# Reading a nanobody interface, mutation by mutation

A phenylalanine in a loop near the end of the target chain offers the only aromatic ring in this binding site. The target is a carrier domain-containing protein from Burkholderiaceae, and the binder is a nanobody. All structures and outcomes here are computed predictions, with no binding measurements behind them.

Target sequence: MKADLRSIISETACLDVPVASLSDTDDLYAVGLSSLGTIRVMLAIEEALGIEIPAELITFDLFQSIESLARMLASLKQDRRTECAPFAAMQRRE

Starting nanobody: EVQLVESGGGLVQPGGSLRLSCAASGFYFNHHMMSWVRQAPGKGLEWVAVITSLIDETDYVDSVKGRFTISRDNAKKSLYLQMNSLRAEDTAVYYCARVKSKGGGAGLLEIVVRGQGTLVTVSS

Numbering runs sequentially along each chain, without an antibody scheme. Of the nanobody's three binding loops, CDR1 meets target Asp4 to Glu11, CDR2 covers a hydrophobic patch around target Leu49, and CDR3 touches target Gly50, Met90 and Arg93. The target's aromatic residue, Phe87, lies against CDR2 and the framework.

## Leu54Ile/Ile55Asp

The predicted change in binding for Leu54Ile/Ile55Asp is a large decrease from the start. In CDR2, Leu54 nestles among target Leu5, Ile8, Ile45, Leu49 and Leu73, while Ile55 touches target Leu49, Leu73 and Lys77. The variant cannot be placed reliably. Altered branching, a charge beside this greasy patch, or both may be responsible.

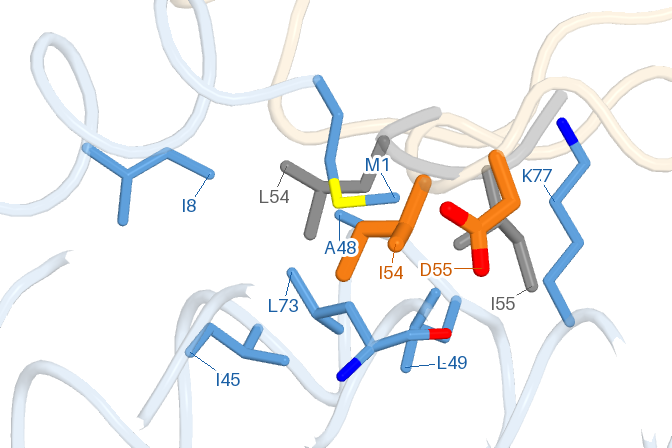
Leu54Ile/Ile55Asp is overlaid on the earlier pose, with old side chains gray, new ones orange and target residues, including Ile8, Leu49 and Leu73, blue. In every panel, a dashed line is a polar contact in that particular model; the text follows the consensus of the predictions, so the two can differ.

## Ser53Ala/Asp59Ile

The Ser53Ala/Asp59Ile variant is predicted to bind more strongly and becomes the best design so far. In CDR2, Ala53 preserves serine's packing and backbone hydrogen bond with target Ala48. Ile59 still touches target Phe87 but gives up aspartate's bond to the target Ala88 backbone. Binder His31 also switches its hydrogen bond from target Glu11 to Ser7. These exchanges do not clearly explain the gain.

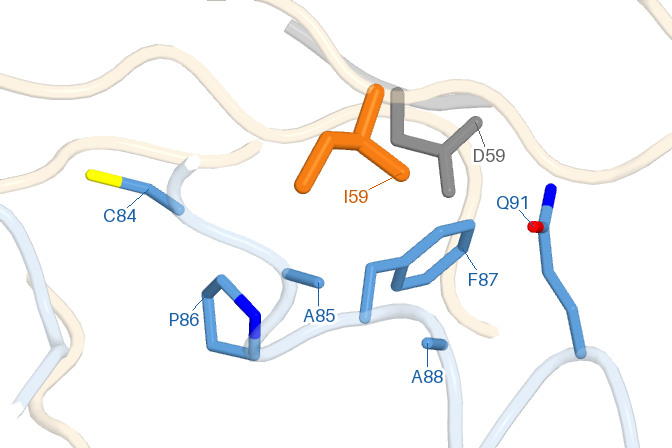
Asp59Ile is shown with target Ala85, Phe87 and Ala88.

## His31Asp/Thr52Phe

The modelled interface for His31Asp/Thr52Phe is far worse than that of the best design so far. His31 in CDR1 lies against target Ser7, Ile8 and Glu11, and Thr52 in CDR2 against target Leu49. No dependable arrangement emerges for the variant. Aspartate may be repelled by the acidic helix, and phenylalanine may be too bulky.

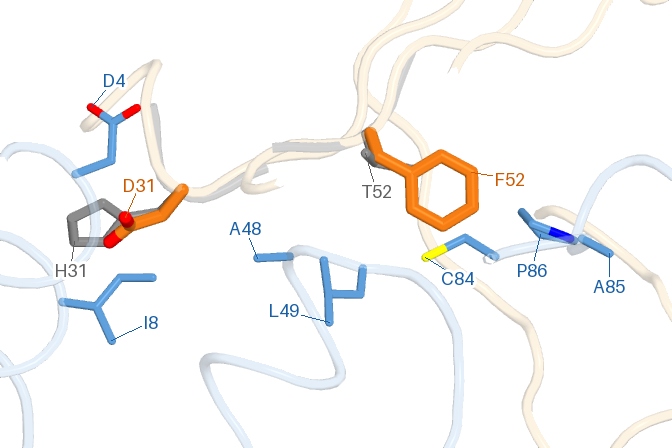
His31Asp/Thr52Phe is overlaid on the earlier pose near target Asp4, Ile8 and Leu49.

## Thr52Tyr

Thr52Tyr is computed to be highly unfavorable. With the small threonine beside target Leu49 replaced, the model finds no convincing way to seat the nanobody. This single mutation suggests that position 52 lacks room for an aromatic ring, which also fits the phenylalanine result.

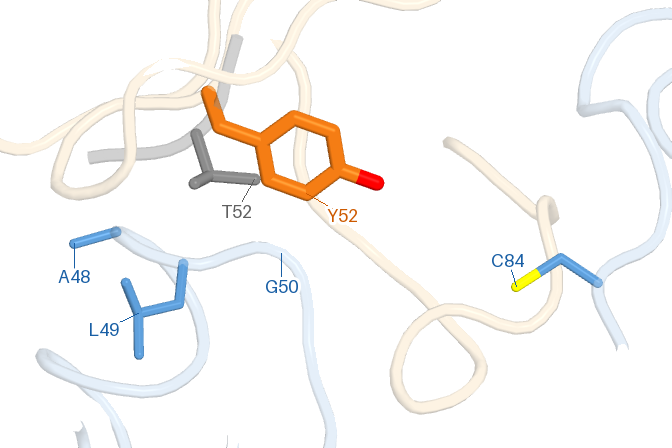
Thr52Tyr appears beside target Ala48, Leu49, Gly50 and Cys84.

## Ala106Arg

After Ala106Arg, the interface is predicted to be more stable, and the mutation is carried forward. Ala106 in CDR3 has no lasting target contact. Arginine hydrogen-bonds to the backbone of target Leu49 and Gly50 and rests against target Ile51 and Phe87. Its length and hydrogen-bond donors probably let it reach carbonyls that alanine cannot. Binder Trp47 and Gly107 also gain bonds to the target backbone.

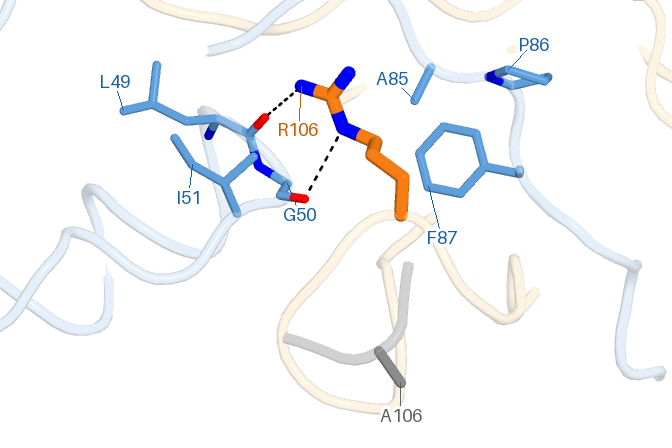
Ala106Arg is shown near target Leu49, Gly50, Ile51 and Phe87, with the old binder overlaid on the new pose.

## Ile59Gly/Ser101Met

For Ile59Gly/Ser101Met, computed binding decreases. Ile59 only grazes the target loop around Phe87, and glycine likewise makes little contact. In CDR3, Met101 touches target Gly50 as serine does. The nanobody shifts, however, and framework Trp47 loses its hold on target Pro86 and its bond to Phe87. Either added flexibility or added bulk could cause this movement.

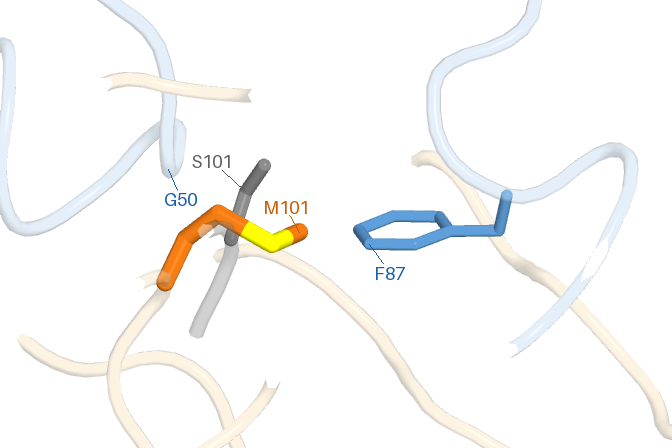
Ser101Met is drawn with target Gly50 and Phe87.

## Met33Val/Val50Tyr

The Met33Val/Val50Tyr variant is expected to bind less strongly. Met33 in CDR1 and Val50 in CDR2 both contact target Phe87, and neither replacement does. The shorter Val33 skims target residues 47 to 50, while Tyr50 only brushes target Arg80. The pair appears to dismantle part of the seat for the target's ring.

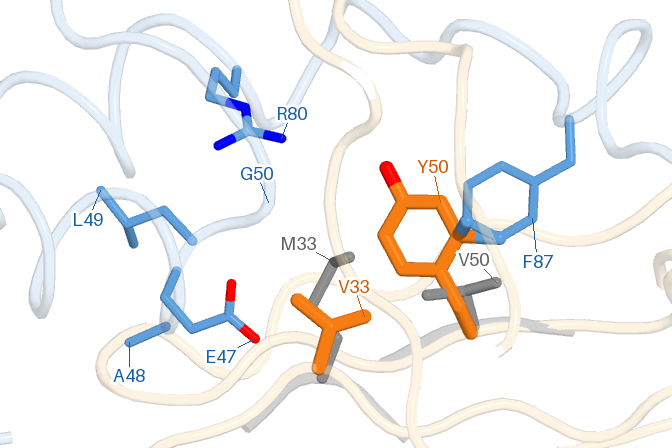
Met33Val/Val50Tyr appears with target Gly50, Arg80 and Phe87.

## His31Phe/Leu54Ile

His31Phe/Leu54Ile gives a far poorer modelled interface than the best design so far. Phenylalanine cannot reproduce histidine's hydrogen bond to target Ser7, and isoleucine may fit the patch around target Ile8 and Leu49 less well than leucine. The variant's placement is uncertain. Both designs containing Leu54Ile fare badly, but neither isolates it.

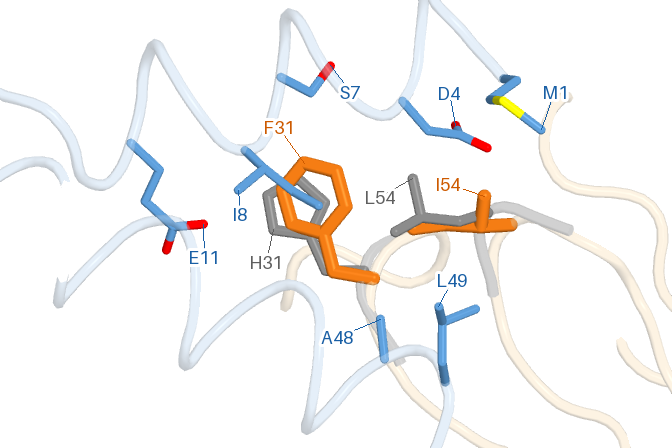
His31Phe/Leu54Ile is shown with target Ser7, Ile8, Glu11 and Leu49.

## Tyr28Thr/Ala53Gly

Tyr28Thr/Ala53Gly is predicted to be unfavorable. Tyr28 in CDR1 lies against target Glu11 and hydrogen-bonds to it, whereas threonine scarcely reaches it. Gly53 keeps the backbone bond to target Ala48 but loses alanine's packing there. Each smaller side chain sacrifices contact, so either could contribute.

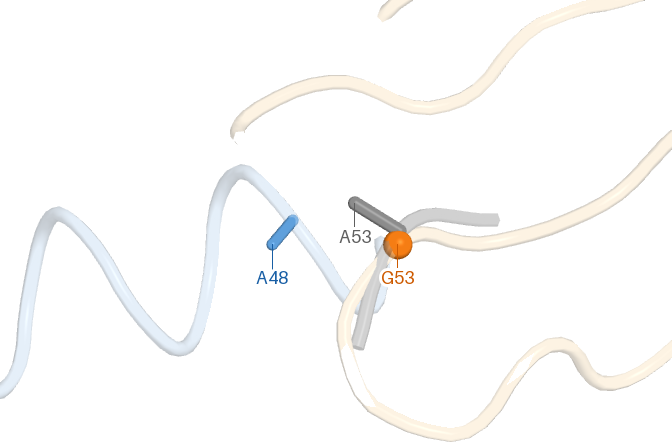
Ala53Gly is drawn beside target Ala48.

## Leu109Ile/Val112Tyr

The modelled interface after Leu109Ile/Val112Tyr is less stable. In CDR3, Leu109 touches target Phe87 and Met90 and pairs its backbone with target Ala89 and Gln91. Isoleucine keeps the ring contact, loses the methionine and pairs with target Ala88 instead. Position 112 makes no lasting contact in either form. Binder Val37, Trp47 and Ile111 also lose target Met90, suggesting that packing around it matters.

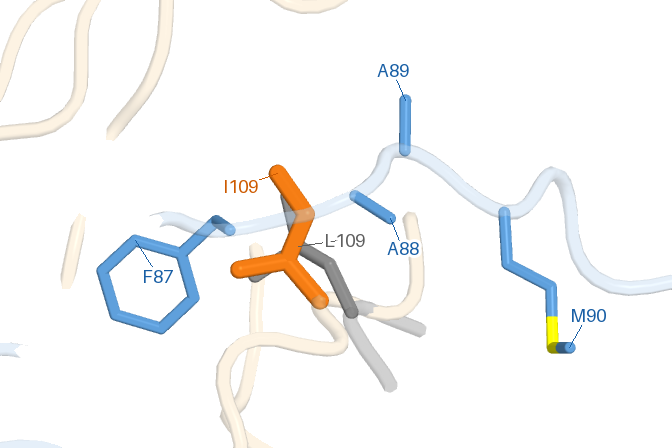
Leu109Ile appears with target Phe87, Ala88, Ala89 and Met90.

## His31Leu/Gly104Asn

Predicted binding falls sharply with His31Leu/Gly104Asn. Leu31 still touches target Ser7 and Ile8, but lacks histidine's hydrogen bond and its contact with target Glu11. In CDR3, Asn104 merely rests against target Glu52, where glycine forms a backbone bond. Binder Arg106 also loses its bonds to target Leu49 and Gly50, so the cost may be spread across both loops.

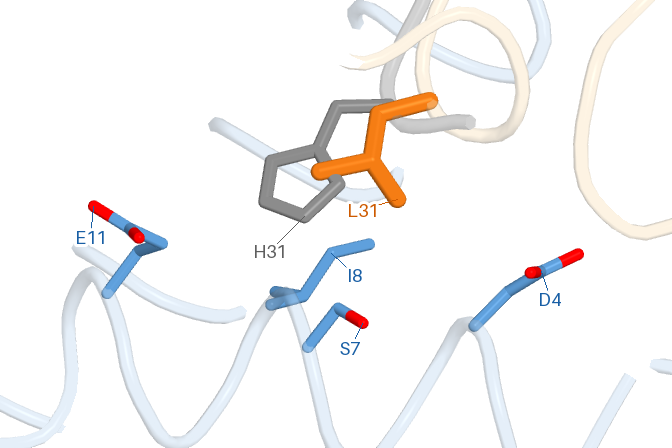
His31Leu is shown with target Asp4, Ser7, Ile8 and Glu11.

## His31Gln/Met33Leu

The His31Gln/Met33Leu variant is computed to bind much less strongly. Gln31 hydrogen-bonds to target Glu11 instead of Ser7, while binder Tyr28 loses its own bond to that glutamate. Leu33 touches target Ala48, Leu49 and Gly50 but misses target Phe87, which methionine reaches. Preserving general polarity and hydrophobicity at these two positions seems insufficient.

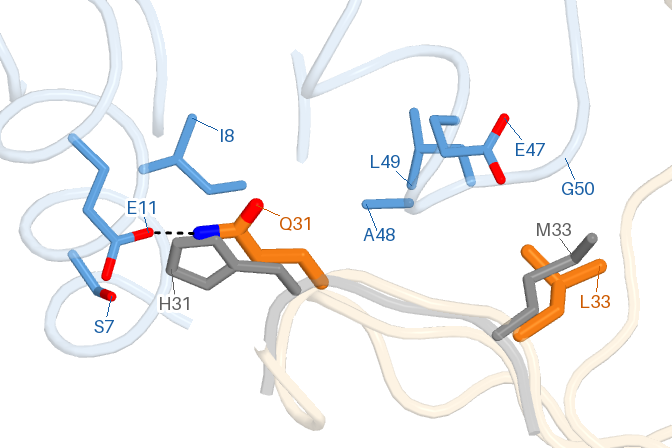
His31Gln/Met33Leu is drawn with target Ser7, Glu11, Leu49 and Gly50.

## Ile55Leu

The predicted interface for Ile55Leu is about equal to that of the best design so far, which keeps its isoleucine. Both side chains contact target Leu49, Leu73 and Lys77, and gains elsewhere accompany losses. Position 55 apparently tolerates different branching when size and hydrophobicity are preserved.

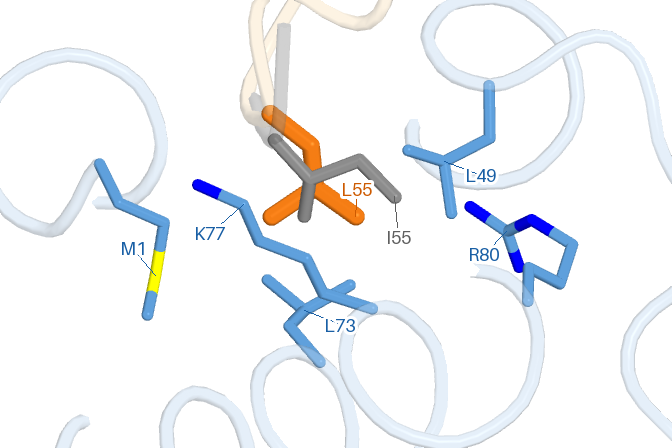
Ile55Leu appears beside target Leu49, Leu73 and Lys77.

## Ile55Gln/Ser101Tyr

Ile55Gln/Ser101Tyr is strongly unfavorable in the prediction. Glutamine brings a polar amide to the position facing target Leu49 and Leu73, and tyrosine puts a large ring where serine meets target Gly50. Either could disrupt the fit, but the variant's pose is too uncertain to supply new contacts.

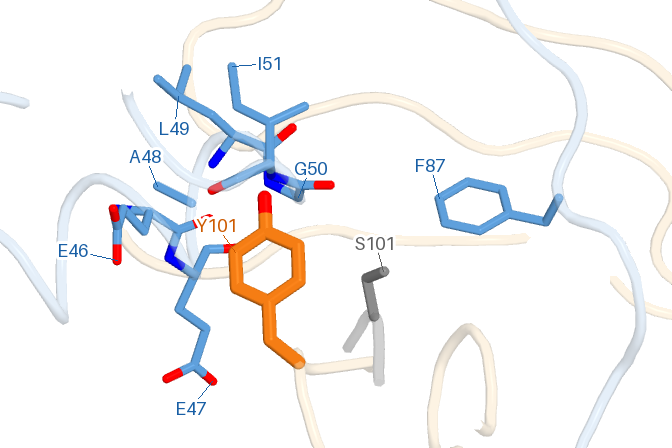
Ser101Tyr is overlaid on the earlier pose near target Glu47, Gly50 and Ile51.

## Ile59Asp/Gly107Glu

After Ile59Asp/Gly107Glu, the interface is expected to be more stable, and both mutations are carried forward. Restoring Asp59 replaces glancing contacts with a hydrogen bond to the target Phe87 backbone and packing against target Phe87 and Met90. In CDR3, residue 107 moves its backbone bond from target Ala88 to Ala89, while binder Arg106 picks up target Ala88. Aspartate leaves in one improved pair and returns in another, so its own contribution is unresolved.

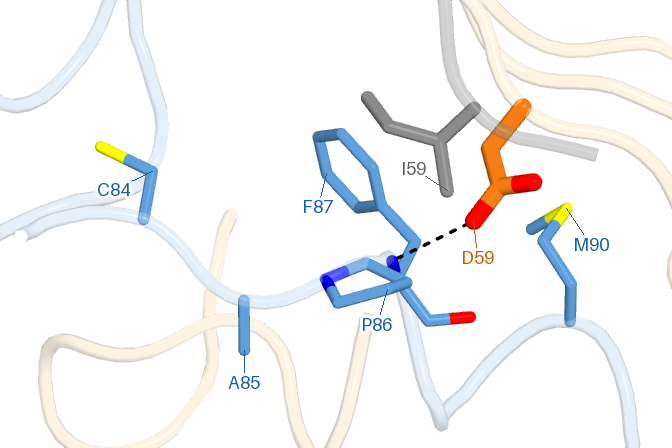
Ile59Asp is shown with target Pro86, Phe87 and Met90.

## Arg106Tyr/Glu107Ser

The computed effect of Arg106Tyr/Glu107Ser is a large drop in binding. Arg106 now links the backbones of target Leu49 and Ala85 and pairs its own backbone with target Ala88 and Ala89, despite the like charge of target Arg80 nearby. Tyrosine holds no steady contact, and Ser107 loses the bond to target Ala89. Losing this network probably explains the drop.

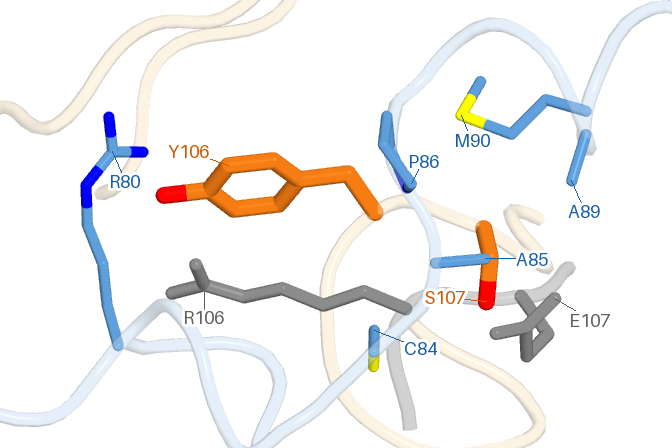
Arg106Tyr/Glu107Ser is shown near target Arg80, Ala85 and Ala89, with the old binder overlaid on the new pose.

## His31Asn/Lys100His

The His31Asn/Lys100His variant is predicted to bind far less strongly. Asn31 bonds to the backbone of target Asp4 and leaves target Ser7 and Glu11, and binder Tyr28 also abandons that glutamate. In CDR3, His100 gains a hydrogen bond to target Glu47, which lysine hardly reaches. The new bond apparently cannot offset the rearrangement of CDR1.

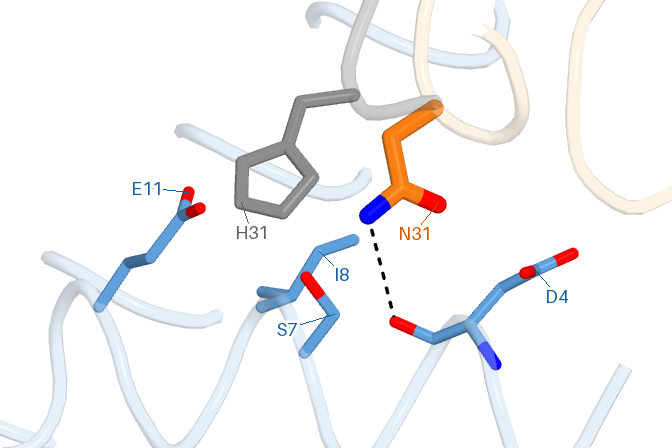
His31Asn is drawn with target Asp4, Ser7, Ile8 and Glu11.

## Glu57Asp/Arg106Ile

The modelled interface for Glu57Asp/Arg106Ile is much worse than that of the best design so far. In CDR2, the shorter Asp57 still touches target Arg80 but loses glutamate's salt bridge. Ile106, whose side chain cannot donate hydrogen bonds, only skims target Leu49, Gly50 and Met90. Lost reach plausibly matters at both positions.

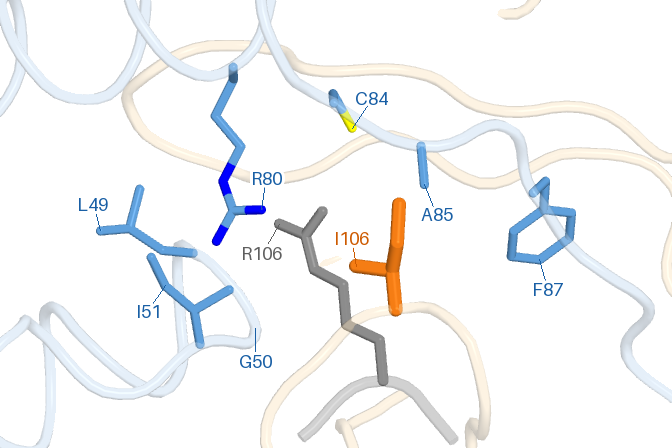
Arg106Ile appears with target Leu49, Gly50, Ala85 and Phe87.

## Ser53Ala/Ala106Arg/Gly107Glu

The best design overall comes from the Ile59Asp/Gly107Glu step and differs from the start by Ser53Ala/Ala106Arg/Gly107Glu. Its interface is confidently modelled and predicted to be far better than the starting one.

Final nanobody: EVQLVESGGGLVQPGGSLRLSCAASGFYFNHHMMSWVRQAPGKGLEWVAVITALIDETDYVDSVKGRFTISRDNAKKSLYLQMNSLRAEDTAVYYCARVKSKGGGRELLEIVVRGQGTLVTVSS

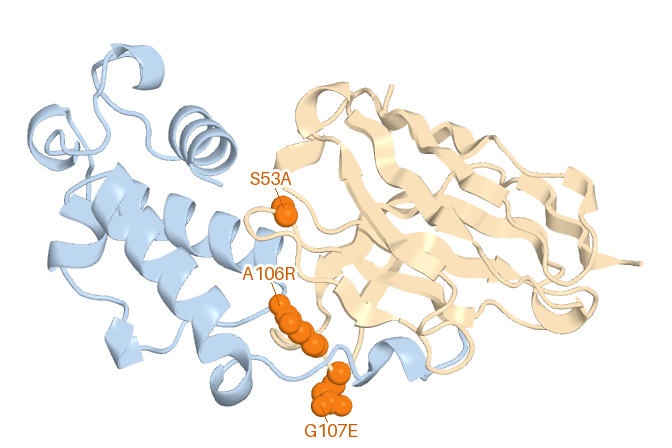
The final complex shows the target in pale blue and the binder in pale orange, with side chains that differ from the start as orange spheres.

## What this target wants from a binder

On the target's helices, the predictions favor aliphatic side chains from CDR2: leucine at 54 and isoleucine or leucine at 55, beside small Thr52 and Ala53. Binder Glu57 supplies the reach for a salt bridge to target Arg80. In CDR1, they favor Tyr28 and His31, bonded to target Glu11 and Ser7 respectively. Every design replacing His31 fares far worse, although each carries a second mutation.

Around target Phe87 and Met90, the predictions favor hydrophobic support from binder Met33, Trp47, Val50 and Leu109, with Asp59 and residue 107 bonding to the target backbone. Binder Arg106, the only improvement isolated by a single mutation, provides a long hydrogen-bond donor that ties two target segments together.

The clearest thing the predictions disfavor is an aromatic ring at binder position 52. With less certainty, because the mutations come in pairs, they also argue against polar residues at 55, isoleucine at 54, shorter side chains at 28, 33 and 57, and hydrophobic or aromatic replacements for Arg106.